Researcher: The target is Carrier domain-containing protein.

Target sequence: MSEQDVADRMVQLLSDLLELAPEDIDPEVPLSAYGIDSVTSTWLAGELTSWCGIPLERELLLGRPSVVEAAEDVMEVVRRQPERNRV

Starting minibinder sequence: SPAEKARSIAIIAKLLPRVAVAGVTKTDEEIENLADALTEVVVRQLGPGPEDEARARELIIKAVKAFKNGDIDAFYRYRDQLIEVLKGIN

Modelled complex:
């Protein structure tokens, strides 16, 4: 699982949420440009947690990150997991 | 191209109400930050000159503040003005 895999998953989740094509979502602009707030950040963290099998806190998605920045932060969490610990 | 421009304007117009909803609970400073974020989409999609960029940002701020204040008629007026600015970008 790579940063690109995470970014692609996030773009797909945002595509479904916003009813926009994935190519219309710019992975380099802040998530707040898409109206993402504390509620939707909680939802997104939960979807990513279910997808990767690793608990991810919504704080990774709050504030200022773009999809690219958030994917980097997610992969930092993933790299800290003991290897065979993921579901 | 005219088709790509129309698509970009439609995307921005679709995002504005979502940003406005997010702004209901925000301070004026936070609303400016939301406007900066959406303006970044304008810049990347449409490549405005600095005057058009500044006008778009101003209208986004006004629309979000109007929505927060419950002035929905003003929100739509500012959205329509924003659309006109975006149409004028080369």
């Amino acid at each position: 699982m790579s940063e690109q895999d995470v970014a692609d998953r996030m773009v797909q989740l945002l595509s479904d949420l916003l009813e926009l094509a994935p190519e219309d979502i710019d992975p380099e602009v802040p998530l707040s440009a898409y109206g993402i707030d504390s509620v939707t950040s909680t939802w997104l963290a939960g979807e990513l947690t279910s997808w990767c099998g690793i608990p991810l806190e919504r704080e990774l998605l709050l504030g200022r990150p773009s999809v690219v920045e958030a994917a980097e932060d997610v992969m930092e969490v993933v790299r800290r997991q003991p290897e065979r610990n993921r579901v | 191209s005219p088709a790509e421009k129309a698509r970009s304007i439609a995307i921005i117009a679709k995002l504005l109400p979502r940003v406005a909803v997010a702004g209901v609970t925000k301070t004026d400073e936070e609303i400016e930050n939301l406007a900066d974020a959406l303006t970044e989409v304008v810049v990347r999609q449409l490549g405005p000159g600095p005057e058009d960029e500044a006008r778009a940002r101003e209208l986004i701020i006004k629309a979000v503040k109007a929505f927060k204040n419950g002035d929905i008629d003003a929100f739509y007026r500012y959205r329509d003005q924003l659309i006109e600015v975006l149409k004028g970008i080369n």

Modeller: Every structure and binding effect here is computed rather than measured.

Researcher: What does R18E/L34F/V41A do to the binder?

Modeller: Computed binding goes down sharply. In the starting design, binder R18 rests against target L18, binder V41 against target V29, and binder L34 grazes target S32. The variant has no reliable placement on the target, so its contacts are unknown and no single swap can be blamed.

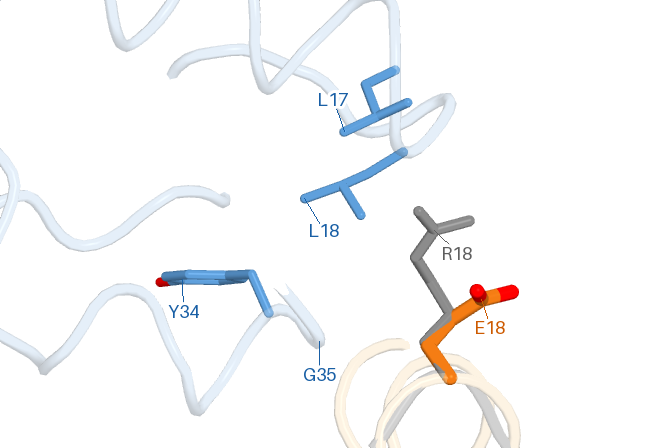
R18E is laid onto the earlier pose near target L18 and Y34, with the old side chain gray, the new one orange and target residues blue. Throughout, dashed lines are the polar contacts of just the one model drawn; the text goes by what most predictions agree on, which may be fewer bonds.

Researcher: How about R7Y, in the first helix?

Modeller: It scores below the starting design. Binder R7 forms salt bridges with target E23 and D24, whereas tyrosine lies against D24 and hydrogen bonds to it. A neutral ring probably suits this acidic patch less well than a positive charge.

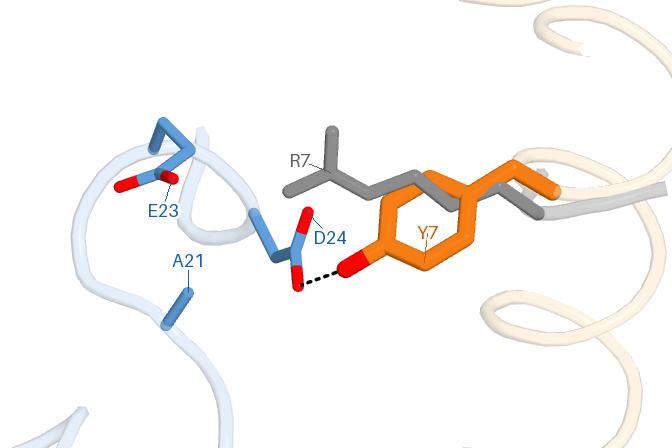
R7Y is shown beside target E23 and D24.

Researcher: And R7M/A37T/R44K?

Modeller: That is a much poorer predicted binder. It alters binder R7, paired with target E23 and D24; binder A37, nestled against target P30, S32 and A33; and binder R44, paired with target D26 and E28. The new arrangement is too uncertain to show which change matters.

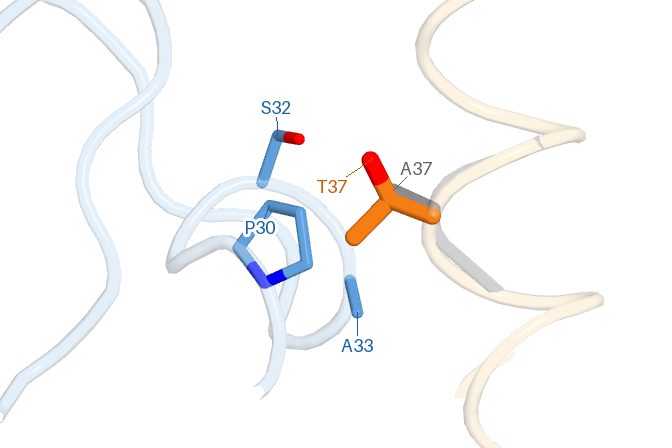
A37T is overlaid on the earlier pose by target P30, S32 and A33.

Researcher: What happens with K14E/L15V/E40H?

Modeller: It scores far below the start. Originally, binder K14 hydrogen bonds to the backbone of target L18 and E19, while binder L15 and E40 touch target Y34 and V29, respectively. Glutamate cannot donate those hydrogen bonds and valine has less reach than leucine. Either could contribute, but the variant gives no dependable complex to inspect.

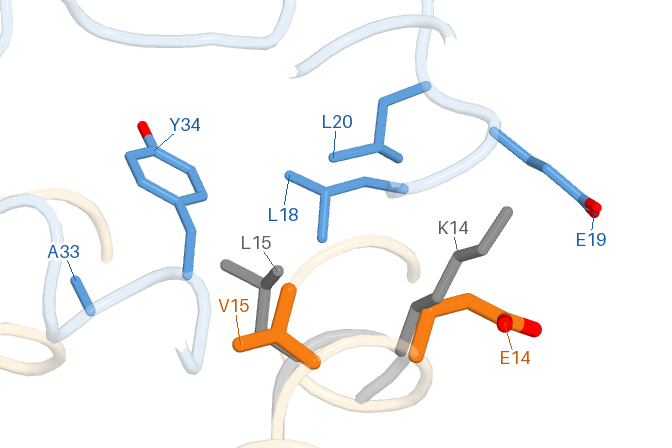
L15V and K14E are placed on the earlier pose near target L18, E19 and Y34.

Researcher: What about L15Y alone?

Modeller: Computed binding goes down a long way. Binder L15 makes a hydrophobic contact with target Y34, and with tyrosine there the binder has no clear docking position. The larger, more polar side chain may not fit the space leucine occupies.

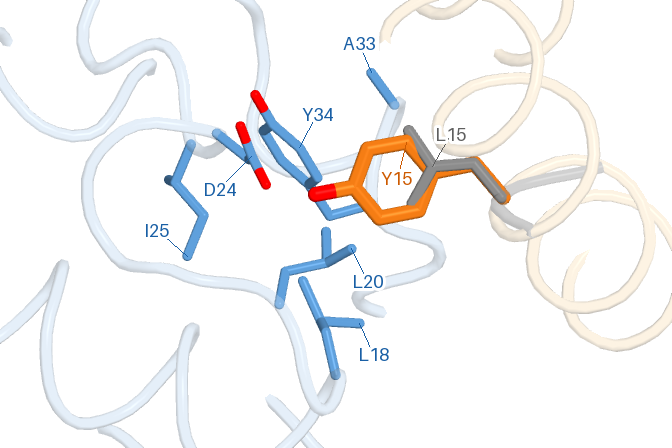
L15Y is superimposed on the earlier pose among target L18, L20 and Y34.

Researcher: How does V41S, in the second helix, fare?

Modeller: It is a far poorer predicted binder than the start. Binder V41 sits against target V29, a pairing of nonpolar side chains. Small, polar serine probably cannot replace that packing, although the variant's own contacts remain unresolved.

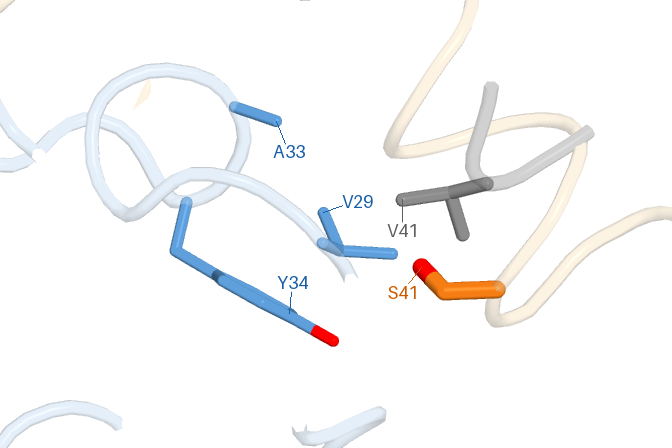
V41S appears with target V29, A33 and Y34.

Researcher: And R18G?

Modeller: This design scores far below the start, which remains the running best. Binder R18 leans on target L18, a reminder that arginine offers packing surface as well as charge. Glycine removes that surface and may loosen the first helix, but no trustworthy bound structure emerges to confirm either explanation.

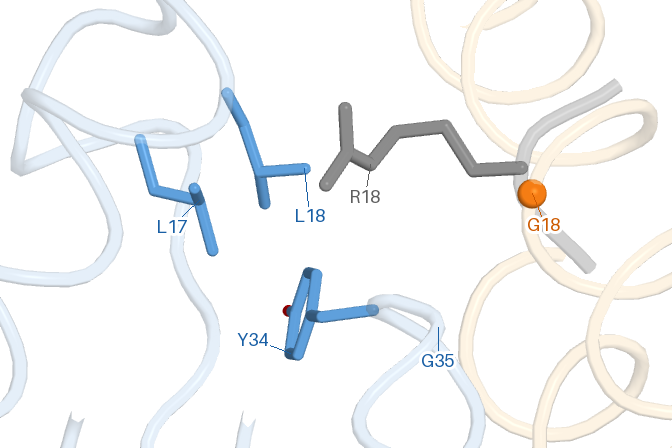
R18G is drawn near target L17, L18 and Y34.

Researcher: What does A37D do?

Modeller: Computed binding goes up, making this the running best. Like alanine, binder D37 fits against target P30, S32 and A33, but it adds a hydrogen bond to S32 and a salt bridge to target R64. These additions on the second helix appear to outweigh a lost contact between binder A22 and target G35.

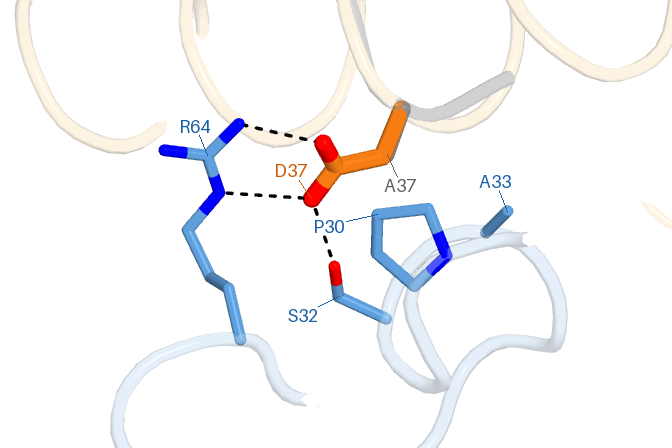
A37D is shown with target P30, S32, A33 and R64.

Researcher: With A37D carried forward, what about V19L?

Modeller: It scores far below the running best. Valine and leucine at this first-helix position both touch target A33, and binder R7 even picks up a salt bridge with target E23. The contacts do not explain the drop.

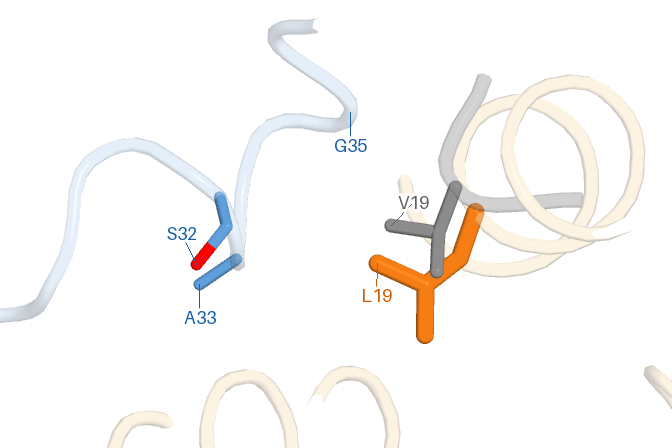
V19L is seen beside target S32, A33 and G35.

Researcher: How does L34R/D37E/V85I compare?

Modeller: It is a much poorer predicted binder. Beforehand, binder L34 only brushes target S32, binder D37 bonds with target S32 and R64, and binder V85, in the fourth helix, has no lasting target contact. Longer glutamate might spoil the geometry at 37, but the variant cannot be placed with confidence and the swaps cannot be separated.

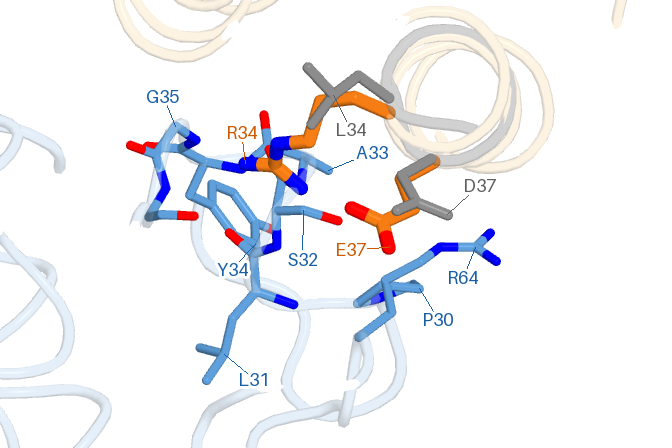
D37E and L34R are laid onto the earlier pose near target S32, A33 and R64.

Researcher: What comes of E40I?

Modeller: It is a better predicted binder and becomes the running best. Binder E40 by now only skims target E28, V29 and P30, while isoleucine settles against P30. Elsewhere, binder R7 gains a salt bridge with target E23, and binder D37 presses against target R64. A nonpolar side chain plausibly suits the proline ring, and removing a negative charge near target E28 may also help.

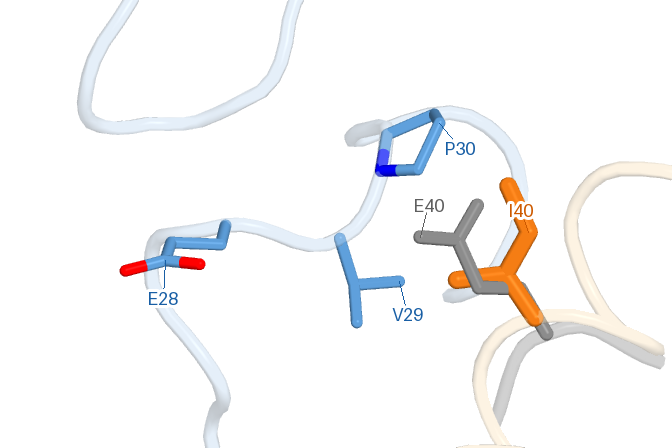
E40I is pictured with target E28, V29 and P30.

Researcher: And R44L on top of A37D/E40I?

Modeller: Computed binding goes down. Binder R44 forms salt bridges with target D26 and E28, whereas leucine hardly reaches target D26 and V29. The gains at binder R7 and D37 that came with E40I also disappear. This acidic loop seems to prefer a long, positive partner.

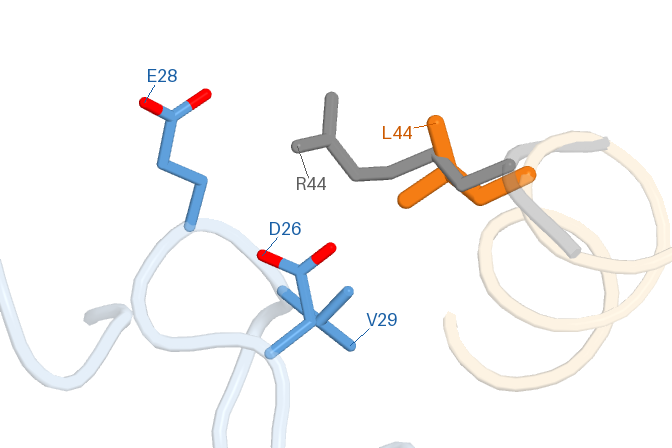
R44L is displayed near target D26, E28 and V29.

Researcher: What about P17G/N33Q/Q45R?

Modeller: It scores above the running best, and all three swaps are kept. Binder Q45 has no persistent target contact, but R45 forms a salt bridge with target D24. Binder N33 lies against target R64, which Q33 only grazes, and position 17 makes no stable contact either way. Binder L34 also closes onto target S32, while binder R7 loses target E23. The new salt bridge is a plausible contributor, though no design isolates it.

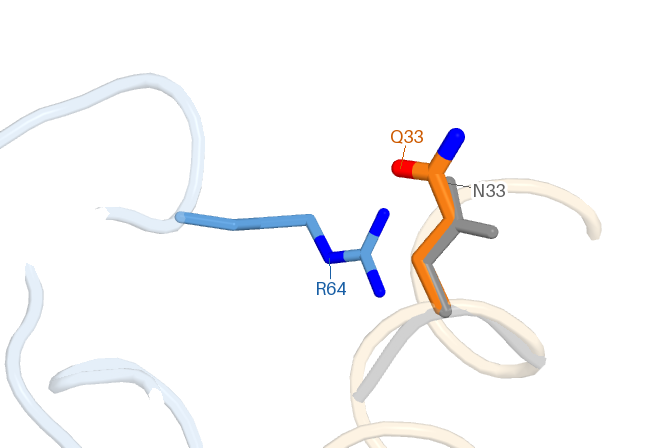
N33Q is shown next to target R64.

Researcher: From there, what does Q33D do?

Modeller: Computed binding is essentially unchanged, so Q33 stays. Where glutamine scarcely meets target R64, aspartate lies against it and forms a salt bridge. Binder D37 already pairs with that arginine, which may leave little to gain from another acid.

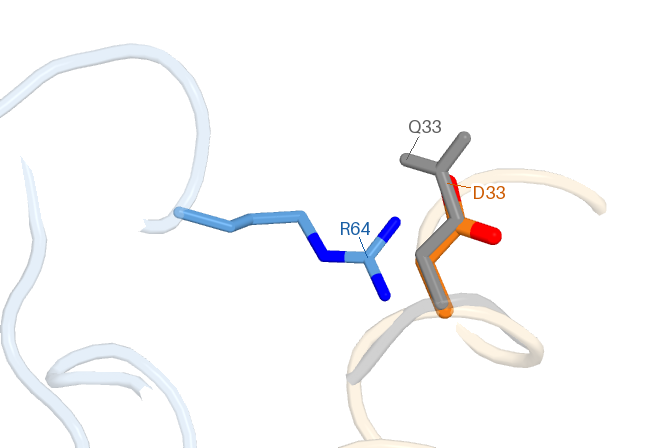
Q33D is drawn alongside target R64.

Researcher: How about D37N?

Modeller: Computed binding goes down steeply. Binder N37 keeps the packing with target P30 and A33 and the hydrogen bond to target S32, but loses the salt bridge to target R64. Since asparagine is nearly the same shape as aspartate, this points to the importance of the charge.

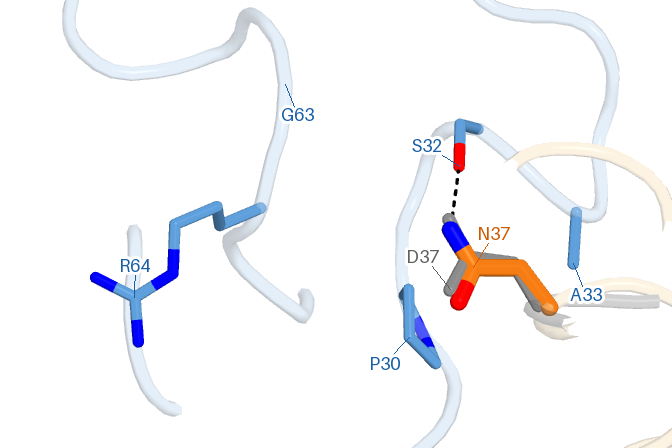
D37N appears among target P30, S32, A33 and R64.

Researcher: And D37G?

Modeller: It scores far below the running best. Glycine gives up aspartate's packing and its bonds to target S32 and R64, leaving only faint contact with target V29 and A33. Its flexibility may also unsettle the second helix.

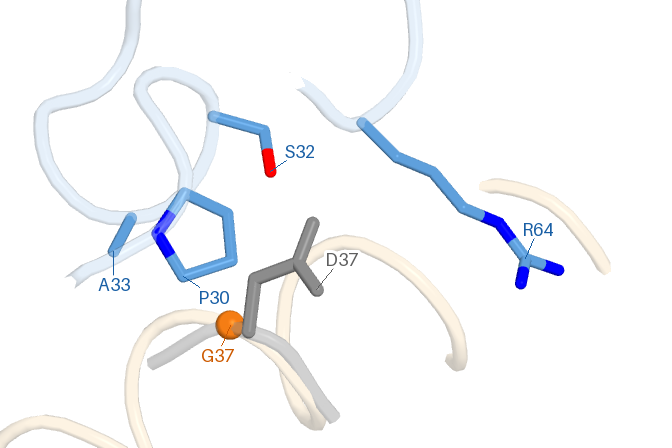
D37G is viewed with target P30, S32, A33 and R64.

Researcher: What is the result of A22Y/Q33W/R44N?

Modeller: The design is a far poorer predicted binder. Binder A22 touches target G35, and tyrosine extends this to S32, I36 and the target's own D37. Binder W33, like glutamine, just brushes target R64. Binder N44 trades salt bridges with target D26 and E28 for a hydrogen bond to D26, and binder L34 loses its packing with target S32. A cost from removing arginine would agree with R44L, but the other swaps may share the blame.

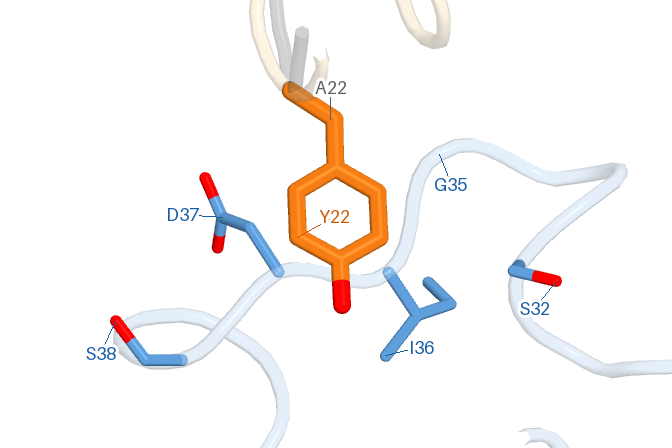
A22Y is shown by target S32, G35, I36 and D37.

Researcher: How does I11E/K14R/V41I fare?

Modeller: Computed binding goes down by a wide margin. Binder I11 rests on target D24, while E11 touches target L20 and puts its negative charge close to D24. Binder R14 preserves lysine's hydrogen bonds to the backbone of target L18 and E19. Binder I41 keeps target V29 and adds A33 and Y34. Meanwhile, binder I40 gains target V29 and binder V19 loses target A33. Repulsion at position 11 is a reasonable suspect, but it is not tested alone.

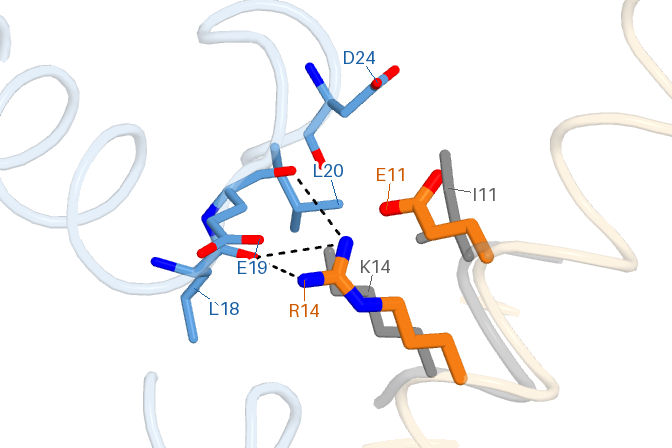
K14R and I11E are drawn with target L18, E19, L20 and D24.

Researcher: Which design is best overall?

Modeller: The one carrying P17G/N33Q/A37D/E40I/Q45R. It is a far better predicted binder than the start, and its interface is modelled with confidence.

Final sequence: SPAEKARSIAIIAKLLGRVAVAGVTKTDEEIEQLADDLTIVVVRRLGPGPEDEARARELIIKAVKAFKNGDIDAFYRYRDQLIEVLKGIN

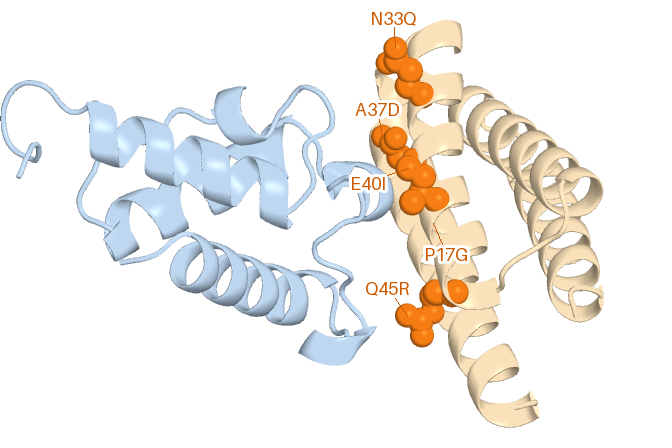
The whole final complex has the target in pale blue and the binder in pale orange, with side chains that differ from the start as orange spheres.

Researcher: So what does this target want from a binder?

Modeller: The predictions favor matched charges around closely fitted packing, supplied by the binder's first two helices. Arginines suit the acidic stretch: binder R7 and R45 pair with target D24, and binder R44 with target D26 and E28, though only R7 and R44 are tested singly. Binder position 37 favors aspartate, which hydrogen bonds to target S32 and pairs with target R64. Binder K14 donates hydrogen bonds to the backbone of target L18 and E19.

For packing, the predictions favor binder L15 on target Y34, binder V19 on target A33, binder I40 on target P30 and binder V41 on target V29, all moderately sized nonpolar side chains, along with the long binder R18 on target L18.

They disfavor removing the binder's charge at 7, 37 or 44, enlarging 15 to tyrosine or 19 to leucine, and placing serine at 41 or glycine at 18 or 37. Acids at binder positions 11, 14 and 18 are suspect too, although that evidence comes only from combined swaps.